# Where Two Surfaces Meet: A Guided Tour of a Minibinder Interface

The surface covered here is a patch of helices and loops where greasy side chains sit among acidic ones. It belongs to the Fe/B12 periplasmic-binding domain-containing protein from Rubrobacter taiwanensis, and the sequence shown may be one domain of it. The binder is a small helical protein. Structures and outcomes alike are computed: a modelled interface score, not an experiment, stands behind every effect on binding described below.

Target sequence: MGRLEEAEVLISDYEERVVRLREDLPQSPEETGVAVLQVSSEYVANYSGADSFAGAIVDEIGFAPAQNIPDYEISLELIPDIDADHIFVHAAVSEEEDADEVLDTLLSEPLWQRNPAVREDRAYVVGEHWYGFGLVAANAVLDDLEKYLFEERS
Starting binder, the first parent sequence: SIMRAILERARERGLGDDPQASILSIFKEVFRENGLDPDEVMRSEEGRRLFLRFFLLTPVPVEEANQ

Here is the predicted structure of the unmutated complex.
């Protein structure tokens, strides 16, 4: 029995959690668009696709990726055109940078304020684990998804 | 298996300063070397699940695959 088979057992709890989240969705998940964005002092990048860590998790749950933008680095002029119901944004910063300042710069941009999801308060600031790997980061992404998308009550 | 080849290459090469980008690059390399288009693989649900499993398995620090 190889090490890979043992590792597959370790991810089974994660996958069961994903199944339970899919069963708790209030509507068809493919009708809900989710954008995953990274911001730095120099760029905004689209990591919504299933070839990215958080995008792959979002895809497995069944949400649609953001539309109307290319993968990876995007022009700020495209931000209002991002077609998503929810936007998750995280900062990528060097040790000398302050993540809050980088995020505040983006959040203050007039182009950011023009996006429909932003105007509807459906844009969420999340941590660097969205640009991560491994089960700890993956479960943390699920925690954020539950917090912002599944805990609607009133 | 392809998953084993991906994980072995990641271990041999290391992930560098951007592990997420390295993981994606290694995935694409291994599939291309096996005559498969990574874009076509990613169009299938099974291919996308395999890719996500690579992310989930990459940091298994206490268990080592044979080299």
């Amino acid at each position: 029995m190889g090490r890979l088979e043992e590792a597959e057992v370790l991810i089974s709890d994660y996958e069961e959690r994903v199944v339970r989240l899919r069963e708790d969705l209030p509507q068809s998940p493919e009708e809900t668009g989710v954008a995953v964005l990274q911001v730095s002092s120099e760029y905004v990048a689209n990591y919504s696709g299933a070839d990215s860590f958080a995008g792959a998790i979002v895809d497995e749950i069944g949400f649609a990726p953001a539309q109307n933008i290319p993968d990876y680095e995007i022009s700020l002029e495209l931000i209002p055109d991002i077609d998503a119901d929810h936007i998750f944004v995280h900062a990528a910063v060097s040790e000398e940078e302050d993540a809050d300042e980088v995020l505040d710069t983006l959040l203050s941009e007039p182009l950011w304020q023009r996006n429909p999801a932003v105007r509807e308060d459906r844009a969420y600031v999340v941590g660097e684990h969205w640009y991560g790997f491994g089960l700890v980061a993956a479960n943390a992404v699920l925690d954020d998804l539950e917090k912002y998308l599944f805990e609607e009550r009133s | 298996s392809i998953m084993r080849a991906i994980l072995e290459r990641a271990r041999e090469r290391g992930l560098g300063d951007d592990p997420q980008a390295s993981i994606l690059s290694i995935f694409k390399e291994v599939f291309r070397e096996n005559g498969l288009d990574p874009d076509e693989v990613m169009r299938s649900e099974e291919g996308r699940r395999l890719f996500l499993r690579f992310f989930l398995l990459t940091p298994v620090p206490v268990e080592e695959a044979n080299q």

Most of the contact comes from the binder's helix 4. Its Phe55 reaches target Ser52, Phe53 and Phe133, while Arg48 and Arg53 form salt bridges with target Asp59 and Glu15. Helix 2 and the loop before it cover target Tyr131 and Phe133. Each design below changes the parent sequence, which is replaced only when a design is predicted to be better.

## Helix 4 beside the target's loops

I'd be very thankful if you could tell me whether the Phe55 to Tyr design loses or gains affinity relative to the parent sequence.

Prediction: neither gain nor loss, so the parent sequence stays. Phe55 lies against target Ser52, Phe53 and Phe133. Tyr55 loses Phe133, but its side chain hydrogen-bonds to the backbone of target Asp51 and Phe53. Plausibly, the new polar contacts offset the lost greasy one.

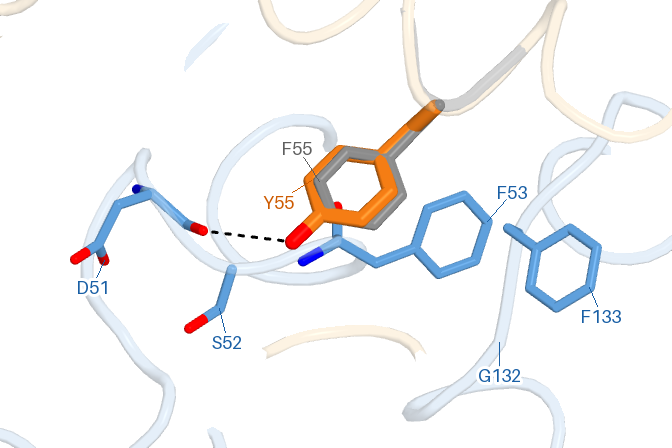
Binder Phe55 to Tyr beside target Asp51, Ser52, Phe53 and Phe133, with the old side chain gray, the new one orange and the target's residues blue. In every panel, a dashed line is a polar contact in that particular model; the text counts only contacts that most of the models share.

What does Phe55 to Leu do to the binder's affinity for the target?

Prediction: it lowers it, and the parent sequence stays. Leu55 keeps target Phe53 and the backbone hydrogen bond to Gly134, but loses Ser52 and Phe133. Leucine is smaller than phenylalanine and has no aromatic ring, which probably leaves this spot less well filled.

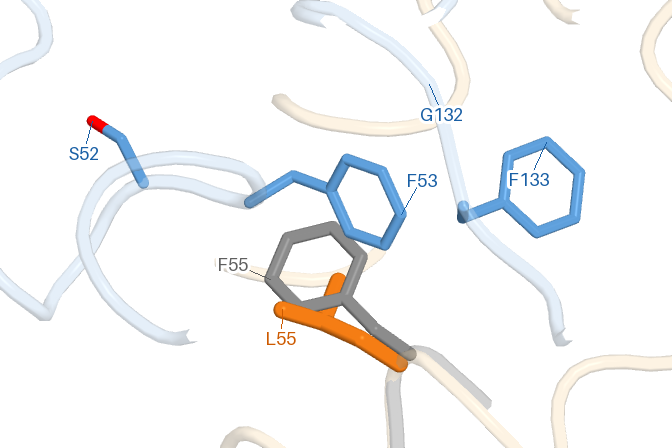
Binder Phe55 to Leu, near target Ser52, Phe53 and Phe133.

Had the designers chosen Phe51 to Leu, would the binder have held onto the target more firmly?

Prediction: yes, more firmly, and Leu51 joins the parent sequence. The contacts don't explain why: residue 51 rests against target Asp51 before and after, while Arg48 and Phe55 each lose a neighbour elsewhere.

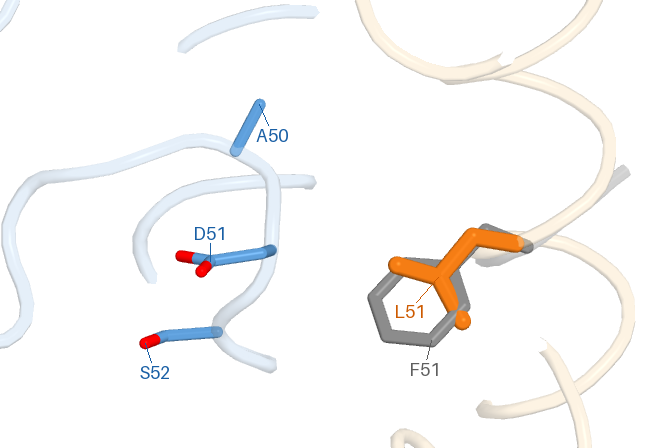
Binder Phe51 to Leu, near target Ala50, Asp51 and Ser52.

## Helix 2, helix 4 and the tail

Could you tell me whether combining Pro19 to Val, Phe55 to Thr and Pro61 to Leu loses or gains affinity?

Prediction: it loses a great deal, and the parent sequence stays. Val19 still meets target Phe133, as Pro19 did. Thr55 touches Phe53 and Phe133 but gives up Asp51 and Ser52, and Leu61 loses Pro61's contact with Phe133. Threonine's small side chain may fill position 55 poorly, though three swaps share the loss.

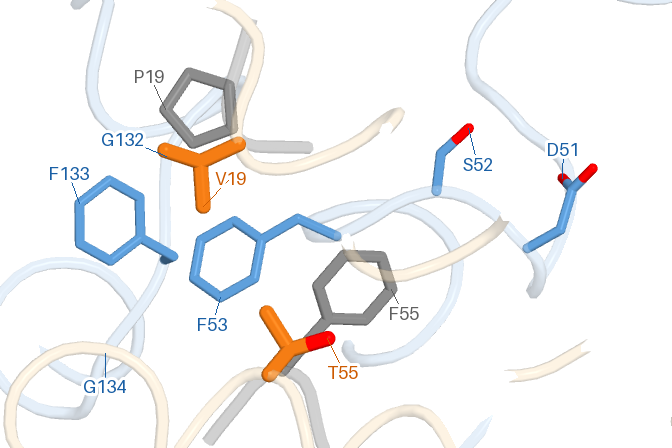
Binder Phe55 to Thr and Pro19 to Val, near target Ser52, Phe53 and Phe133.

What do Gln20 to Tyr, Arg53 to Phe and Phe55 to Trp, made together, do to the binder's affinity?

Prediction: they lower it sharply, and the parent sequence stays. The model finds no dependable arrangement, so the new contacts can't be read. At stake are Gln20's contacts with target Ser52, Phe53 and Tyr131, Phe55's with the neighbouring loop, and Arg53's salt bridge with Glu15. Phenylalanine has no charge to replace that bridge, which may contribute.

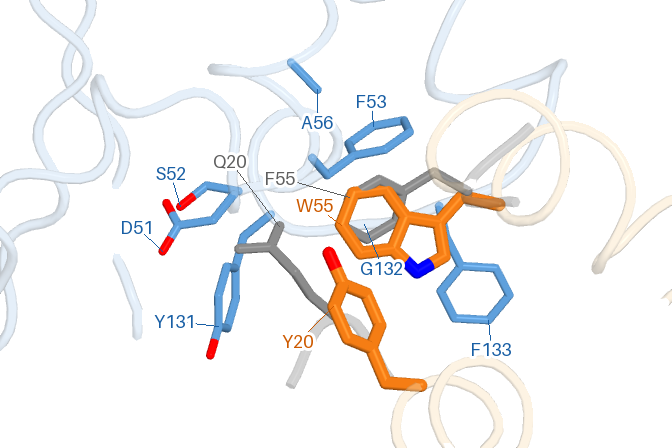
Binder Phe55 to Trp and Gln20 to Tyr, near target Ser52, Phe53 and Tyr131.

Had the designers chosen Arg48 to Phe with Arg49 to Leu, would the binder have held on more firmly?

Prediction: no, far less firmly, and the parent sequence stays. Arg48 lies against target Ala50 and pairs with Asp59; Arg49 has no steady target contact. The variant's pose is unreliable, but removing two positive charges near an acidic surface is a likely handicap.

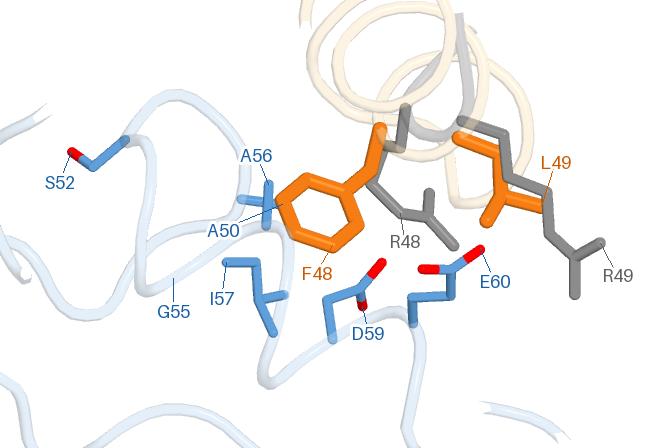
Binder Arg48 to Phe and Arg49 to Leu, laid onto the earlier design's pose near target Ala50, Asp59 and Glu60.

Please tell me whether Gln20 to Ala, Leu24 to Ala and Phe55 to Leu, taken together, lose or gain affinity.

Prediction: they lose it, by a wide margin, and the parent sequence stays. In the parent, Gln20 reaches target Ser52, Phe53 and Tyr131, Leu24 touches Asp51, and Phe55 covers Asp51, Ser52 and Phe53. No trustworthy pose shows what replaces these contacts. All three new side chains are smaller, so lost contact area is a reasonable suspicion.

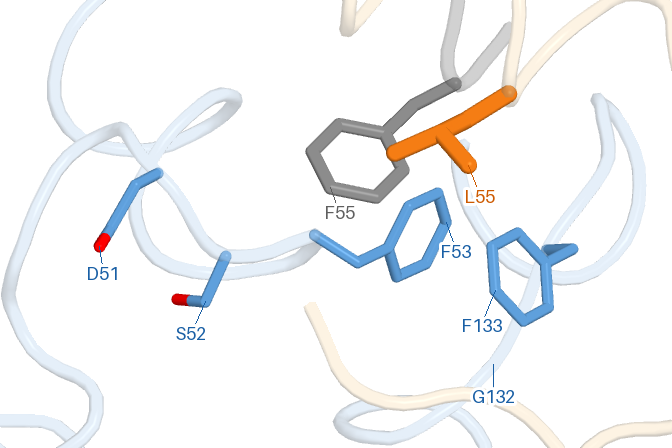
Binder Phe55 to Leu, near target Asp51, Ser52 and Phe53.

What does pairing Phe31 to Val with Phe55 to Tyr do to the binder's affinity?

Prediction: it raises it, and both swaps join the parent sequence. Residue 31 has no steady target contact either way. Tyr55 stays against target Ser52 and Phe53, and its side chain gains a hydrogen bond to the backbone of Asp51. That polar contact may help, but Tyr55 alone made no difference in the starting binder, so the credit stays shared.

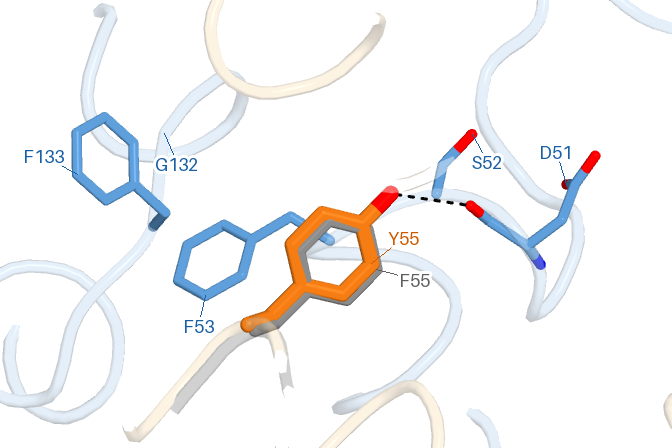
Binder Phe55 to Tyr, near target Asp51, Ser52 and Phe53.

## The greasy stripe and the loop before helix 2

Had the designers chosen Met42 to Phe, Leu52 to Ala and Leu56 to Phe, would the binder have held on more firmly?

Prediction: no, much less firmly, and the parent sequence stays. Phe56 touches more target residues than Leu56 did, adding Phe53, Ile57 and Ala138 to Tyr14 and Leu135. Phe42 keeps Asp51 but loses Ala50, and Ala52 only grazes Ala56 and loses Glu60. Alanine's small size may leave a gap, and extra contacts at position 56 don't rescue the trio.

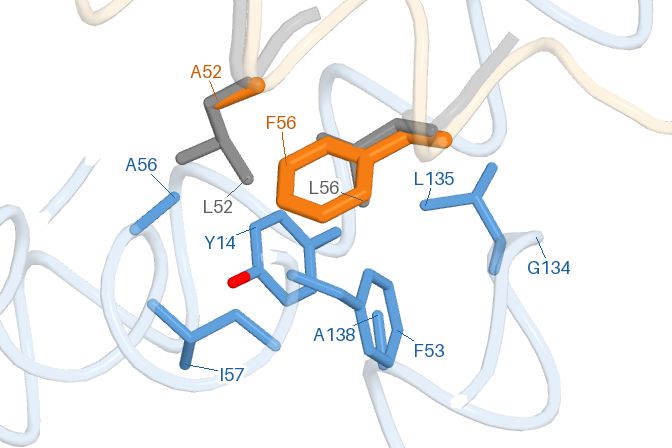
Binder Leu56 to Phe and Leu52 to Ala, near target Tyr14, Phe53, Ala56 and Leu135.

Does the design with Leu15 to Ile, Asp18 to Gln and Tyr55 to Leu lose or gain affinity relative to the parent sequence?

Prediction: it loses affinity heavily, and the parent sequence stays. Ile15 drops target Phe133, Gln18 loses Asp18's hydrogen bond to Tyr131, and Leu55 loses both Ser52 and the side-chain hydrogen bond to Asp51's backbone. Fewer polar contacts probably hurt, but no single swap can be blamed.

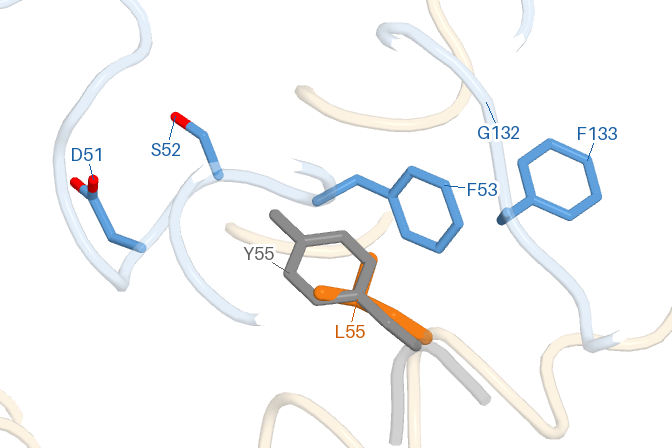
Binder Tyr55 to Leu, near target Asp51, Ser52 and Phe53.

What does Gln20 to Ile, alongside Glu63 to Ser, do to the binder's affinity?

Prediction: it lowers it, and the parent sequence stays. Ile20 keeps target Tyr131 and gains Gly132 and Phe133, but leaves Ser52 and Phe53. Residue 63 has no steady contact before or after. Isoleucine can't offer glutamine's polar group, a possible drawback here, though Glu64 also loses its salt bridge with target Arg3.

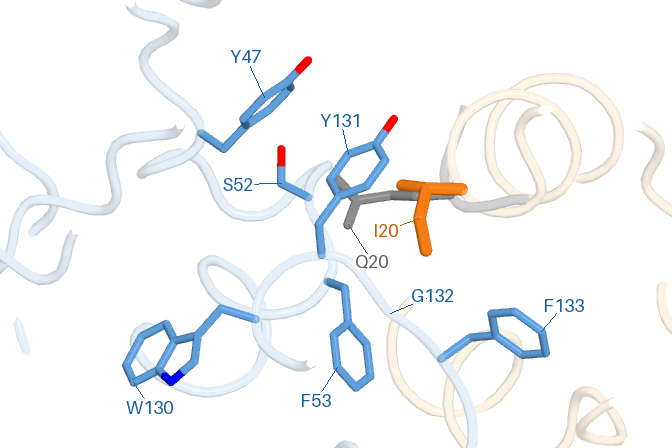
Binder Gln20 to Ile, near target Ser52, Phe53, Tyr131 and Phe133.

Had the designers chosen Gln20 to Met, Ala21 to Gly and Leu51 to Val, would the binder have held on more firmly?

Prediction: no, far less firmly, and the parent sequence stays. Met20 keeps all of Gln20's target neighbours and adds Tyr47. Gly21 loses a faint touch on Tyr131, while Val51 trades Asp51 for a weak brush with Ala50. Valine's shorter side chain may matter, but the contacts don't separate the three swaps.

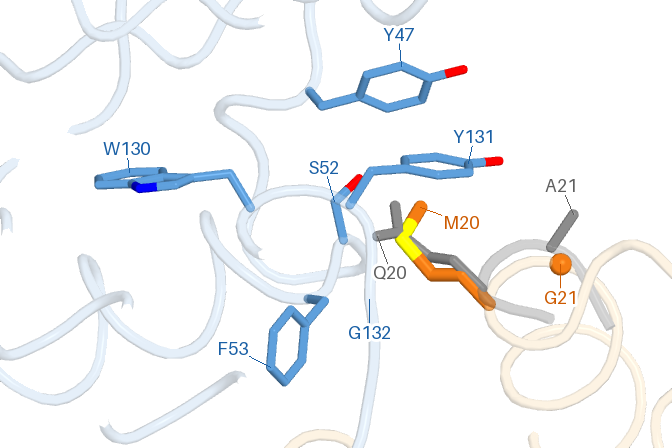
Binder Gln20 to Met and Ala21 to Gly, near target Tyr47, Ser52, Phe53 and Tyr131.

Can you say whether Asp18 to Gly, Arg48 to Gln and Leu56 to Gln together lose or gain affinity?

Prediction: they lose it, by a large margin, and the parent sequence stays. Asp18 hydrogen-bonds to target Tyr131, Arg48 pairs with Asp59, and Leu56 sits against Tyr14 and Leu135. The new pose is too uncertain to read. Glutamine is neutral at 48 and polar at 56, a likely mismatch with acidic and greasy neighbours respectively.

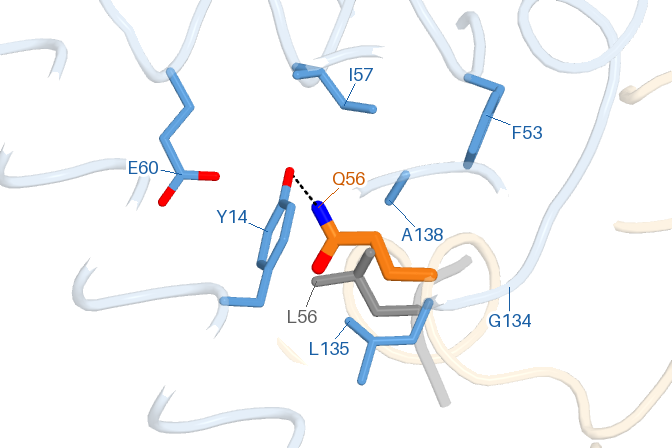
Binder Leu56 to Gln, near target Tyr14 and Leu135.

## The tail and the outlying positions

What does Pro61 to Val do to the binder's affinity for the target?

Prediction: nothing meaningful; affinity holds steady and the parent sequence stays. Neither side chain has a steady target contact, which fits the flat result. Small gains and losses elsewhere appear to balance.

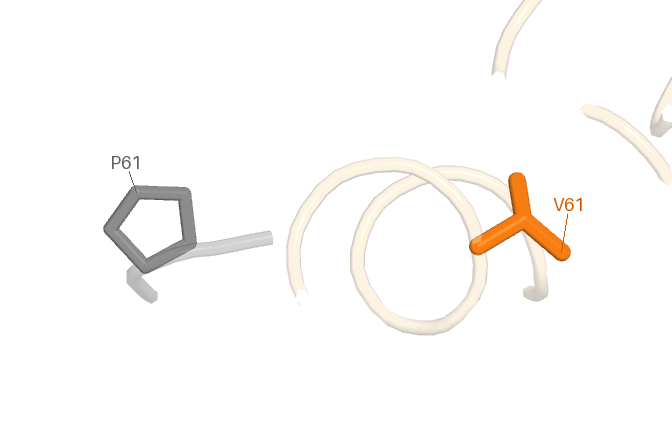
Binder Pro61 to Val, with the old binder laid onto the new pose and no target residue close enough to be drawn.

Had the designers chosen Pro19 to Tyr, Gln20 to Tyr and Tyr55 to Leu, would the binder have held on more firmly?

Prediction: no, far less firmly, and the parent sequence stays. Pro19 rests against target Phe133, Gln20 against Ser52, Phe53 and Tyr131, and Tyr55 against Ser52 and Phe53. The model settles on no clear replacement. Two bulky tyrosines may crowd helix 2 while Leu55 gives up an aromatic ring.

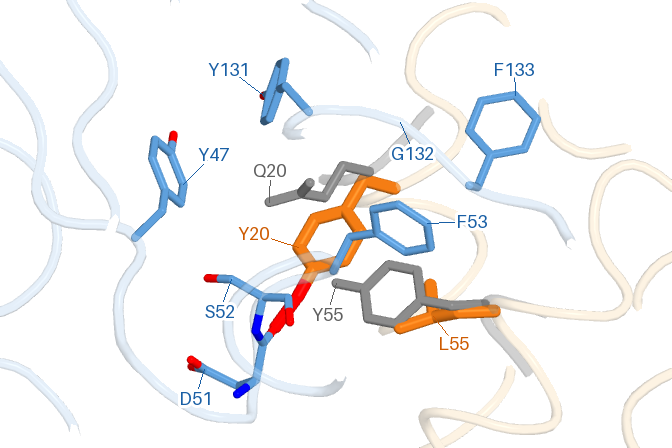
Binder Gln20 to Tyr and Tyr55 to Leu, near target Ser52, Phe53 and Tyr131.

I'd be glad to know whether Ile6 to Leu, Glu45 to Arg and Thr58 to Val, as a set, lose or gain affinity.

Prediction: they gain it, and all three join the parent sequence. Residue 6 has no steady target contact before or after. Arg45 lightly touches target Asp59, where Glu45 had no steady contact, and Val58 stays against Phe133. Replacing a negative charge with a positive one near an acidic residue is a plausible help, but the swaps aren't separated.

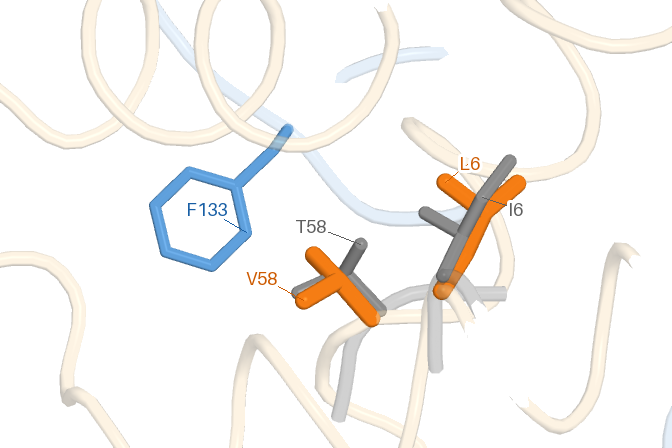
Binder Thr58 to Val and Ile6 to Leu, near target Phe133.

## The assembled interface

The overall best design carries Ile6 to Leu, Phe31 to Val, Glu45 to Arg, Phe51 to Leu, Phe55 to Tyr and Thr58 to Val. It is predicted to bind far better than the starting binder.

Final binder: SIMRALLERARERGLGDDPQASILSIFKEVVRENGLDPDEVMRSREGRRLLLRFYLLVPVPVEEANQ

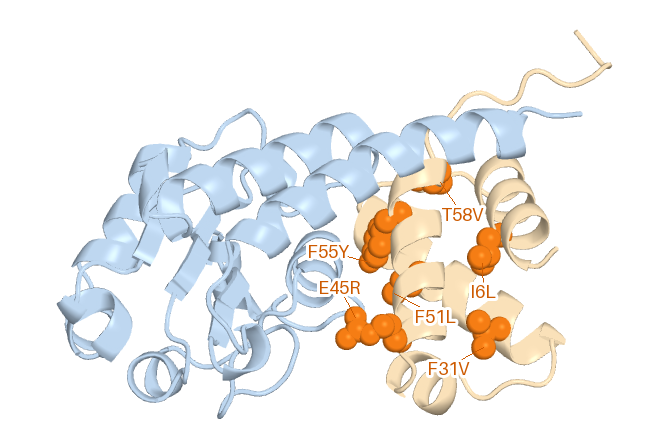
The whole final complex, with the target pale blue, the binder pale orange, and the side chains that differ from the start as orange spheres.

## What this target wants from a binder

The predictions favor an aromatic residue at binder position 55, against target Ser52 and Phe53. Phenylalanine and tyrosine both serve; leucine alone is worse, and tryptophan appears only in a losing trio. At 51, leucine beats phenylalanine, for reasons the contacts don't show.

Positive charge suits the acidic patch. In the final model, Arg48 pairs with target Asp59, and Arg49 and Arg53 with Glu15. Designs that remove the charge at any of these positions fare far worse, though always with other swaps. Arg45 may add to the effect.

Leu52 and Leu56 supply greasy contact with target Ala56, Tyr14 and Leu135; shrinking the first, or enlarging or polarizing the second, occurs only in losing combinations. Asp18, Pro19 and Gln20 look worth keeping beside target Tyr131 and Phe133, since every design that changes them is predicted to be worse, again never in isolation. Position 61 tolerates valine, and so offers little leverage.